The starting design, a 93-residue minibinder, lay with its first and fourth helices against a largely helical face of a thiamine-binding protein from Spirochaetota.

Target: MQVKSSCAIQVVPIGIEDKSNMYEFIDFAINIIKESNLKYLVTPFETVIEGNLVEILALIEKVNDTLLKKGLKTICMNIKLWSGDIGTIEEKLEKYT

Starting design: SEFEELDIAMIRRYFDIAFGEDAPGEIKKLAADAMKDAEKGDAKAFYKNFRKLRALAEKIYKDDPSALGAMNAARNIARSYFKDFYGVKDDDQ

The two are predicted to dock like this:
Amino acid sequence: MQVKSSCAIQVVPIGIEDKSNMYEFIDFAINIIKESNLKYLVTPFETVIEGNLVEILALIEKVNDTLLKKGLKTICMNIKLWSGDIGTIEEKLEKYT
Amino acid sequence: SEFEELDIAMIRRYFDIAFGEDAPGEIKKLAADAMKDAEKGDAKAFYKNFRKLRALAEKIYKDDPSALGAMNAARNIARSYFKDFYGVKDDDQ
């Protein structure tokens, strides 16, 4: 049985003075998530991802390593992770639509 | 490139996490074949071998969600790798 998890990730590039360049790193991270084959929802503060725990952890590692190789000196990632008997993105949003 | 090498290393790493030295021989052979396919950039061959691997692994590792998750992580990374570096479209799976 695969572990079901939901993860909110916020990528905060550190040490970038140019706001436009900072957003380029954030957009690059979001694109990695969009191409990951995992369900996701982009929000103004964070991107929500759902799937198997190991699949989510592998995606987080890829974001981390790719941004550092792209030239980001320091990356902060704020992560909230829930596993087990939890609702899907659709189920959590259903009562507000 | 560094990004291509990163993806290849991660695909290999997650297959290795999924299937240790004690994995059945057929599992190890299919994973190794899929890994060779990824190194060549041959998405069609990769997915053919991966489908065989997944079918067998789902039976053997039905009570090991970490192994199945790692196997699927390798496939997910391979999917984006083929798209990024070899122009493969999603419908080739």
């Amino acid at each position: 049985m695969q572990v079901k998890s939901s993860c909110a990730i916020q990528v905060v590039p550190i040490g970038i003075e140019d706001k436009s360049n900072m957003y380029e790193f954030i957009d690059f991270a979001i694109n990695i998530i969009k191409e990951s084959n995992l369900k996701y929802l982009v929000t103004p503060f964070e991107t929500v991802i759902e799937g198997n725990l190991v699949e989510i952890l592998a995606l987080i590692e890829k974001v981390n390593d790719t941004l550092l190789k792209k030239g980001l000196k320091t990356i902060c990632m704020n992560i909230k992770l829930w596993s087990g008997d939890i609702g899907t993105i659709e189920e959590k949003l259903e009562k507000y639509t | 490139s560094e990004f291509e090498e990163l993806d290849i290393a991660m695909i290999r790493r997650y297959f290795d996490i999924a299937f240790g030295e004690d994995a059945p021989g057929e599992i190890k052979k299919l994973a190794a074949d899929a890994m060779k396919d990824a190194e060549k950039g041959d998405a069609k061959a990769f997915y053919k071998n991966f489908r065989k691997l997944r079918a067998l692994a789902e039976k053997i590792y039905k009570d090991d969600p970490s192994a199945l998750g790692a196997m699927n992580a390798a496939r997910n990374i391979a999917r984006s790798y083929f798209k990024d570096f070899y122009g493969v479209k999603d419908d080739d799976q």

From helix 1, Phe3, Leu6, Met10 and Tyr14 lined the target's stretch from Val54 to Lys70, while Asp7 and Arg13 formed salt bridges. Helix 4 added hydrogen bonds to target Glu35, Asn37 and Lys62. All structures and binding outcomes here were predicted by computer, not measured.

Trial 1 combined Phe3→Leu and Asp84→Asn. Phe3 had rested against target Thr66, Lys69 and Lys70; Asp84 had no steady partner. Predicted binding was stronger, and this became the current lead. Leu3 kept both lysines, suggesting that an aliphatic side chain sufficed against their hydrocarbon stems. Asn84 hydrogen-bonded to target Glu35, which lost its salt bridge with binder Lys83.

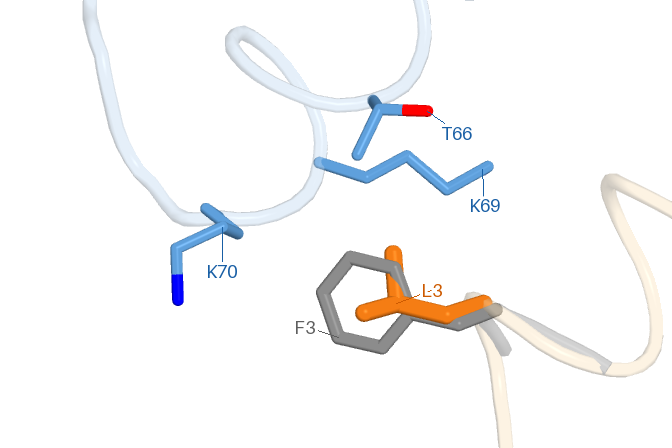
Phe3→Leu beside target Thr66, Lys69 and Lys70, with the old side chain gray, the new one orange and target residues blue. Throughout, dashed lines are the polar contacts of just the one model drawn; the text counts only contacts that most of the models share.

Trial 2 made Glu2→Asp, against target Lys69, and Ser66→Thr, grazing target Val54. The pair was computed to be favorable and was carried forward. Both contacts persisted, and binder Asn72 gained a hydrogen bond to target Glu55, so the benefit may have been indirect.

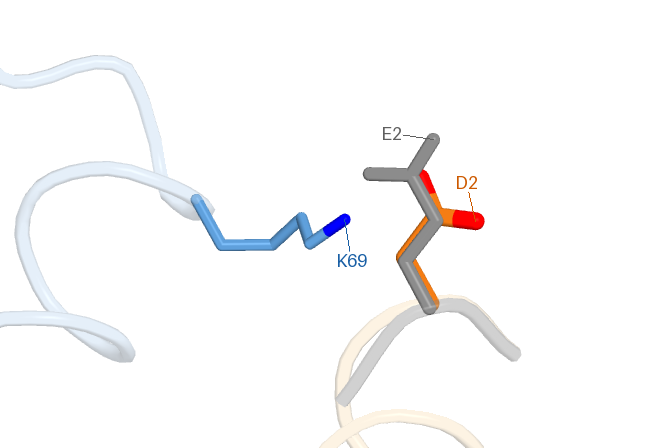
Glu2→Asp beside target Lys69.

In trial 3, Leu6→Ile changed a residue lying on target Asp65, and Ala73→Ser one skimming target Glu55 and Ala58. Predicted binding was far weaker. The binder could not be placed reliably; β-branching at 6 or polarity at 73 may have disturbed the fit.

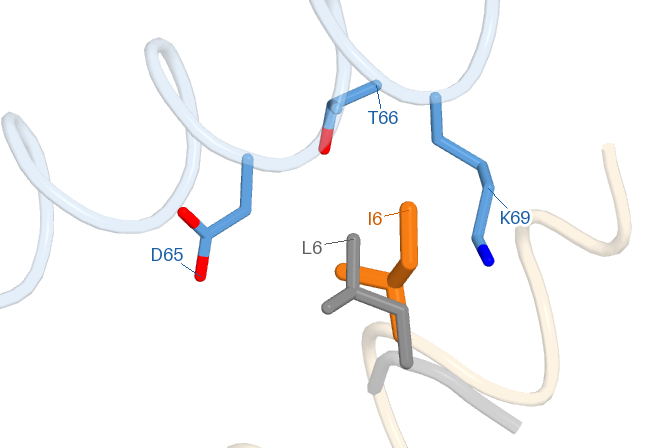
Leu6→Ile near target Asp65, Thr66 and Lys69.

Trial 4 tested Met10→Tyr alone, where methionine had covered target Glu61 and Lys62. It was predicted to be deleterious. Tyr10 added a hydrogen bond to target Asp65, but binder Arg79 and Ser80 lost theirs to the target, so accommodating the phenol perhaps shifted helix 4.

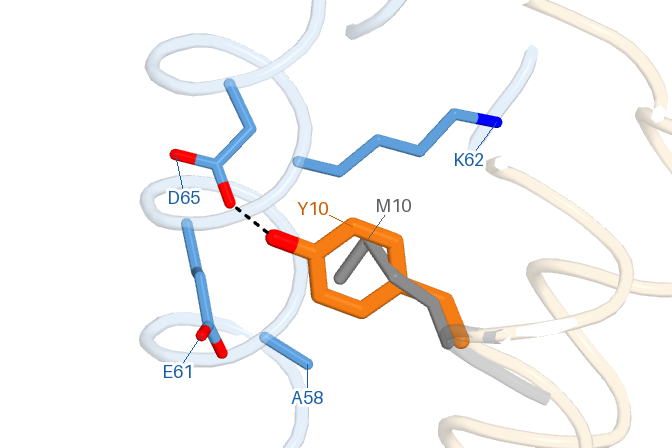
Met10→Tyr among target Ala58, Glu61, Lys62 and Asp65.

Trial 5 paired Leu6→Ala with Met10→Lys, replacing side chains that touched target Asp65, Glu61 and Lys62. The result was computed to be strongly unfavorable. Ala6 touched target Lys69, and Lys10 formed a salt bridge with target Asp65, which apparently could not repay the lost hydrophobic packing.

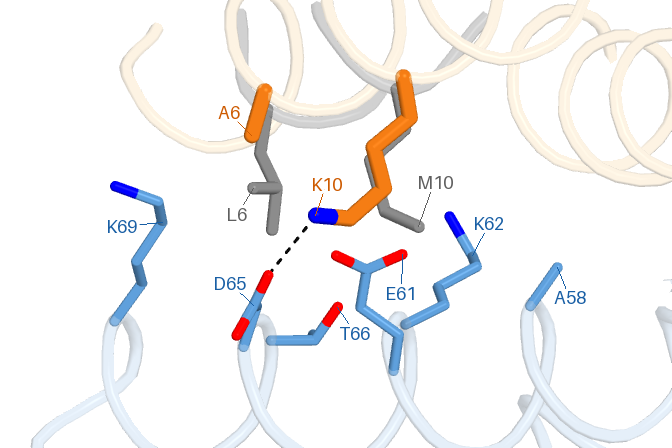
Leu6→Ala and Met10→Lys facing target Glu61, Lys62, Asp65 and Lys69.

Trial 6, Asn84→Asp, reverted the residue hydrogen-bonded to target Glu35. This was predicted to be neutral, and Asn84 stayed. The bond vanished at little cost, suggesting that Leu3 had supplied the gain in trial 1.

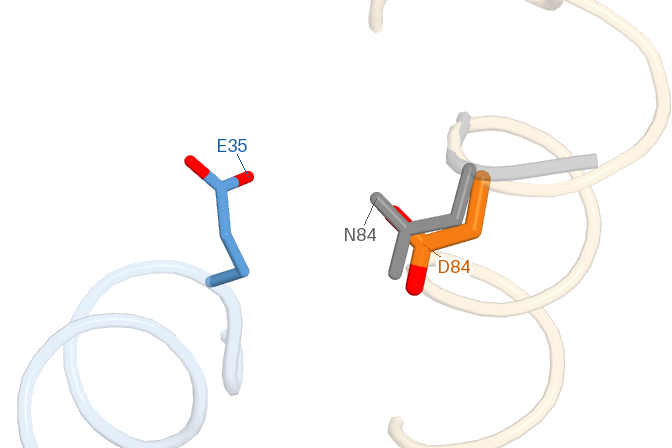
Asn84→Asp near target Glu35.

Trial 7 brought Asp7→Ala and Asn76→Asp. Asp7 had formed a salt bridge with target Lys62, and Asn76 a hydrogen bond with target Asn37. Predicted binding was much weaker, and no dependable arrangement emerged. Removing the bridge or placing an acid near target Glu55 could have been responsible.

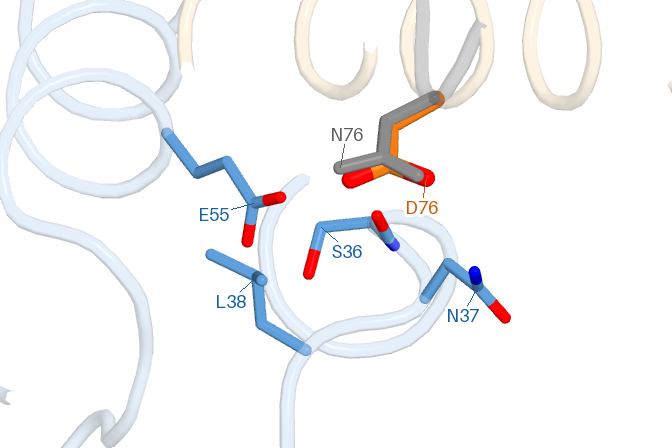
Asn76→Asp, overlaid on the earlier design's pose, with target Ser36, Asn37, Leu38 and Glu55.

Trial 8 introduced Leu3→Glu, against target Lys69, and Asn72→Gln, at the hydrogen bond to target Glu55. The pair was computed to be unfavorable. Glu3 formed a salt bridge with target Lys70, while Gln72 touched Glu55 without bonding to it. Exposed salt bridges often yield little, perhaps less here than leucine's packing.

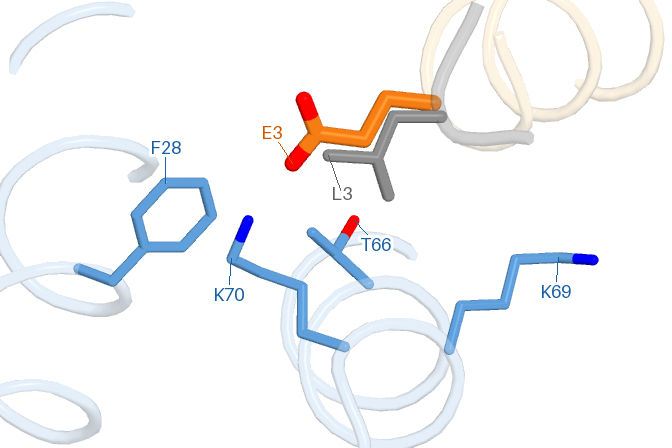
Leu3→Glu among target Phe28, Thr66, Lys69 and Lys70.

Trial 9 made the single substitution Arg13→Lys at the salt bridge with target Glu61. It was predicted to be beneficial and joined the current lead. Lysine kept the same bridge, so the contacts did not explain the gain.

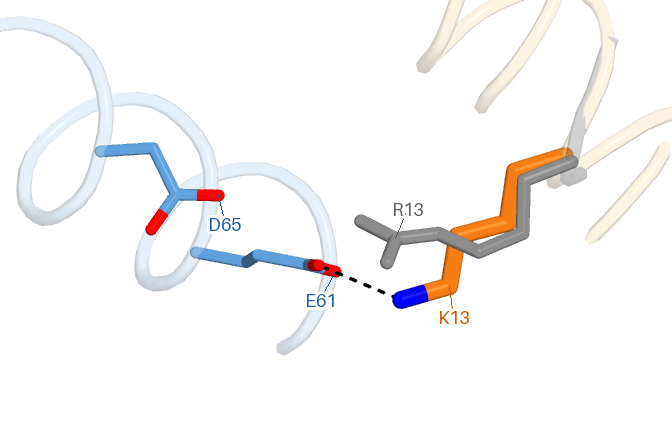
Arg13→Lys beside target Glu61 and Asp65.

Trial 10 combined Leu3→Arg, Tyr14→Phe and Ser80→Arg. Leu3 had touched target Lys69 and Lys70, Tyr14 had covered target Val54 and Ala58 while hydrogen-bonding to Glu61, and Ser80 had bonded to target Lys62. The set was predicted to be severely deleterious, leaving the binder's placement uncertain. Arginines near target lysines, or the missing tyrosine hydroxyl, were plausible causes.

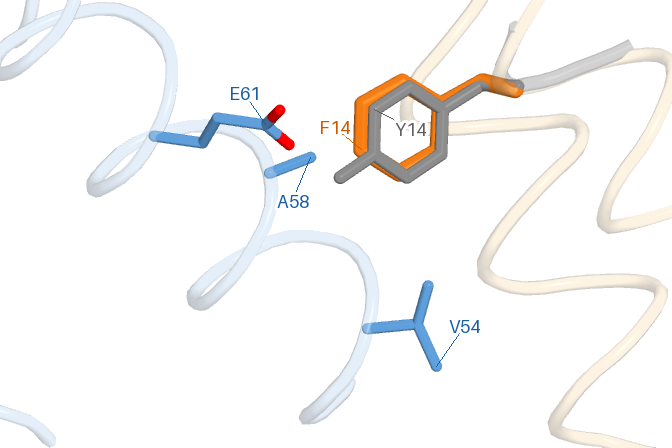
Tyr14→Phe, overlaid on the earlier design's pose, with target Val54, Ala58 and Glu61.

Trial 11 combined Met10→Phe, Ile60→Thr and Arg79→Ile. Met10 had lain on target Glu61 and Lys62, Ile60 had no steady partner, and Arg79 had touched target Asn37 and hydrogen-bonded to the Glu35 backbone. Predicted binding was stronger, and all three entered the current lead. Phe10 extended the packing to target Asp65, while Ile79 kept only Asn37 and binder Asn72 lost its hydrogen bond. A broad ring without tyrosine's hydroxyl may have helped, although its contribution was not isolated.

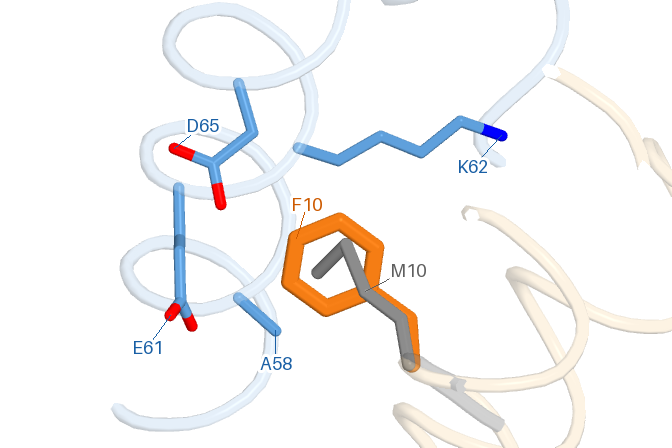
Met10→Phe among target Ala58, Glu61, Lys62 and Asp65.

Trial 12 made Phe10→Met, Pro65→Tyr and Gly69→Ser. Phe10 had spanned target Glu61, Lys62 and Asp65; the other two had brushed target Asn52, and Gly69 also Val54 and Glu55. This was computed to be unfavorable. Tyr65 reached target Val3 and Ser69 target Val54, but Met10 lost Asp65. Reduced coverage or crowding at 69 could have explained it.

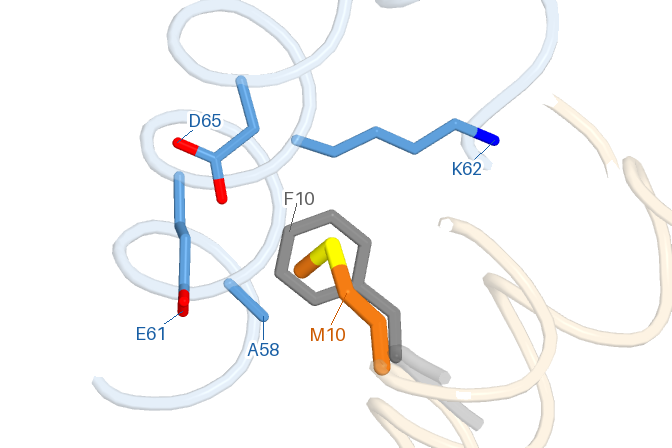
Phe10→Met among target Ala58, Glu61, Lys62 and Asp65.

In trial 13, Tyr14→Phe and Ser80→Asn replaced the hydroxyl-bearing residues bonded to target Glu61 and Lys62. Predicted binding was far weaker, with no trustworthy model of the complex. At least one hydroxyl probably mattered, though, as in trial 10, both positions changed together.

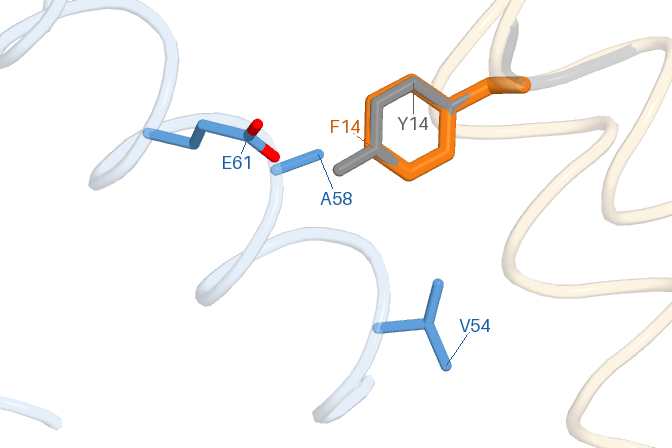
Tyr14→Phe beside target Val54, Ala58 and Glu61.

Trial 14 tested Gly69→Ala alone, where glycine had lightly met target Asn52, Val54 and Glu55. It was predicted to be deleterious. Ala69 pressed against Asn52 and Val54. Alanine usually stabilizes helices, so this result, consistent with the earlier serine, suggested too little room for a side chain.

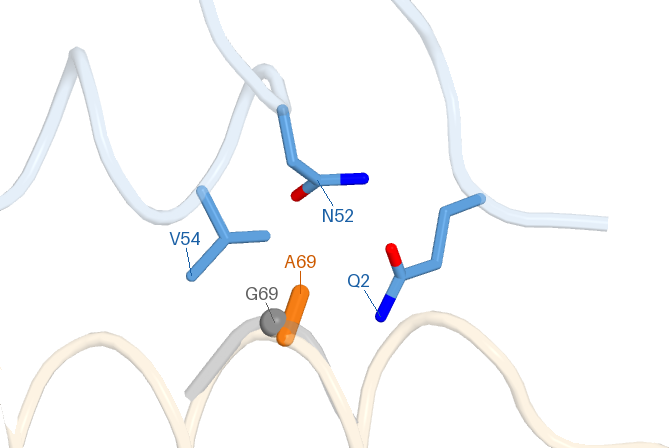
Gly69→Ala near target Gln2, Asn52 and Val54.

Trial 15 brought Leu3→Val, against target Lys69 and Lys70; Pro65→Tyr, near target Asn52; and Ser80→Val, at the hydrogen bond to target Lys62. The set was computed to be highly unfavorable. Tyr65 engaged the target's N-terminus, but Val3 traded the lysines for target Thr66, and Val80 touched Glu35 and Lys62 without bonding. New peripheral contacts apparently could not offset these losses.

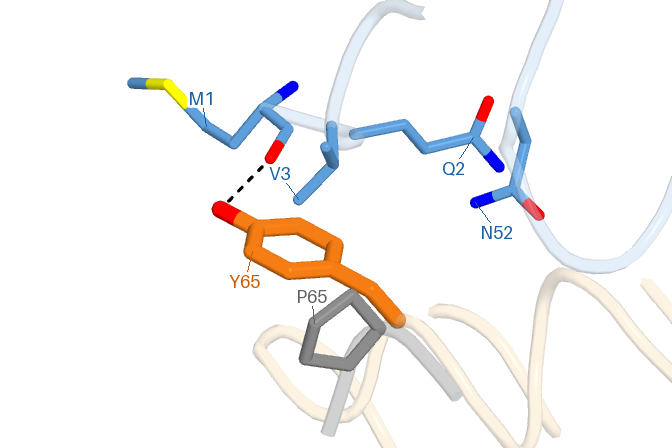
Pro65→Tyr with target Met1, Gln2, Val3 and Asn52.

Trial 16 paired Ala73→Val, just reaching target Glu55 and Ala58, with Arg75→Gly, just reaching target Asn37. Predicted binding was much weaker. Val73 met its neighbors more fully, Gly75 had no steady partner, and binder Leu3 and Asn72 lost contact with target Lys70 and Glu55, respectively. Valine may have wedged the surfaces apart, or glycine loosened the helix.

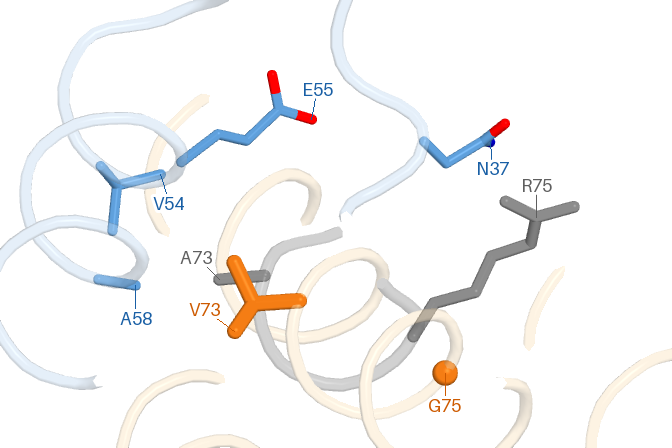
Ala73→Val and Arg75→Gly with target Asn37, Val54, Glu55 and Ala58.

Trial 17 combined Ala73→Val, at that same light contact, with Tyr14→Asn, where tyrosine had engaged target Ala58 and Glu61. The pair was predicted to be strongly deleterious. Asn14 lost Glu61 and scarcely reached Ala58. The losses at binder Leu3 and Asn72 recurred, hinting that valine displaced the binder in both trials.

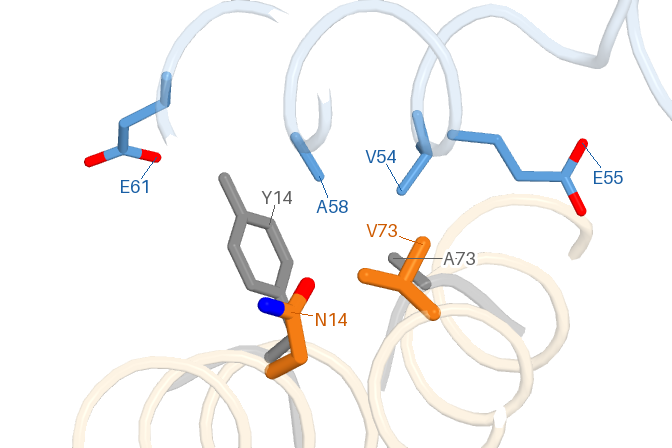
Ala73→Val and Tyr14→Asn with target Val54, Glu55, Ala58 and Glu61.

Trial 18 made Pro65→Thr and Ile77→Gln, at residues grazing target Asn52 and Lys62, respectively. This was computed to be very unfavorable. Thr65 remained marginal, while Gln77 leaned on Lys62 and binder Phe10 shifted from target Asp65 toward Ala58. A polar group at 77 may have upset the neighboring packing.

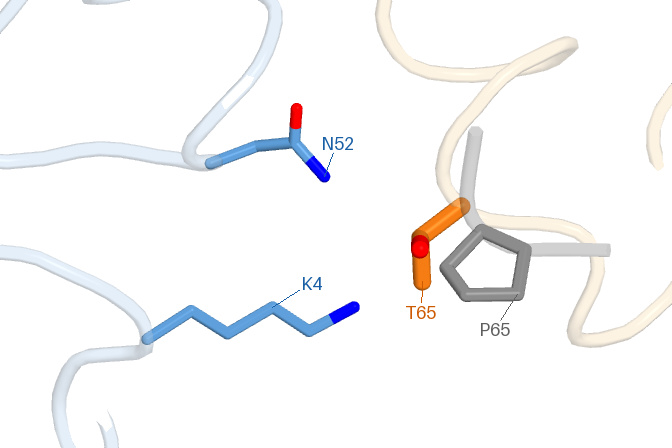
Pro65→Thr near target Lys4 and Asn52.

The best design came from trial 11, with far stronger predicted binding than the start and a confidently modelled interface. It carried Glu2→Asp, Phe3→Leu, Met10→Phe, Arg13→Lys, Ile60→Thr, Ser66→Thr, Arg79→Ile and Asp84→Asn.

Final design: SDLEELDIAFIRKYFDIAFGEDAPGEIKKLAADAMKDAEKGDAKAFYKNFRKLRALAEKTYKDDPTALGAMNAARNIAISYFKNFYGVKDDDQ

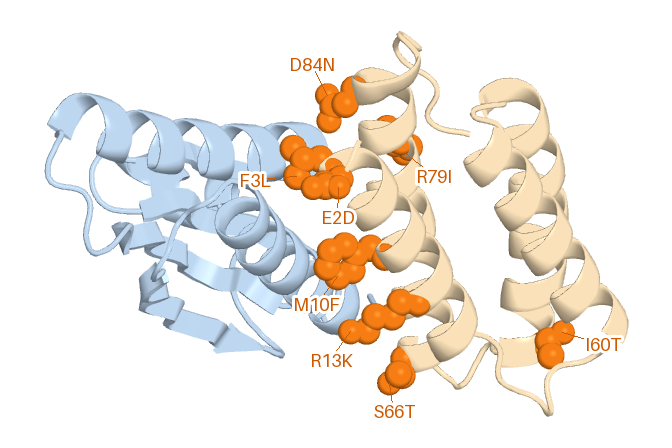
The final complex, with the target pale blue, the binder pale orange and side chains that differ from the start as orange spheres.

On helix 1, the predictions favored nonpolar side chains lying across the stems of the target's charged residues: Leu3 on Lys69 and Lys70, Leu6 on Asp65, and Phe10 on Glu61, Lys62 and Asp65. Around these they favored polar partners: Asp7 and Ser80 for target Lys62, Lys13 and Tyr14 for target Glu61, and Asn76 for target Asn37. Helix 4 fared best with glycine at 69, alanine at 73 and isoleucine at 77, while the hydrogen bond from 84 was dispensable. Although many of these preferences rested on combined substitutions, the predictions weighed against charging positions 3 and 10, removing the hydroxyls at 14 and 80, and adding bulk at 69 or 73.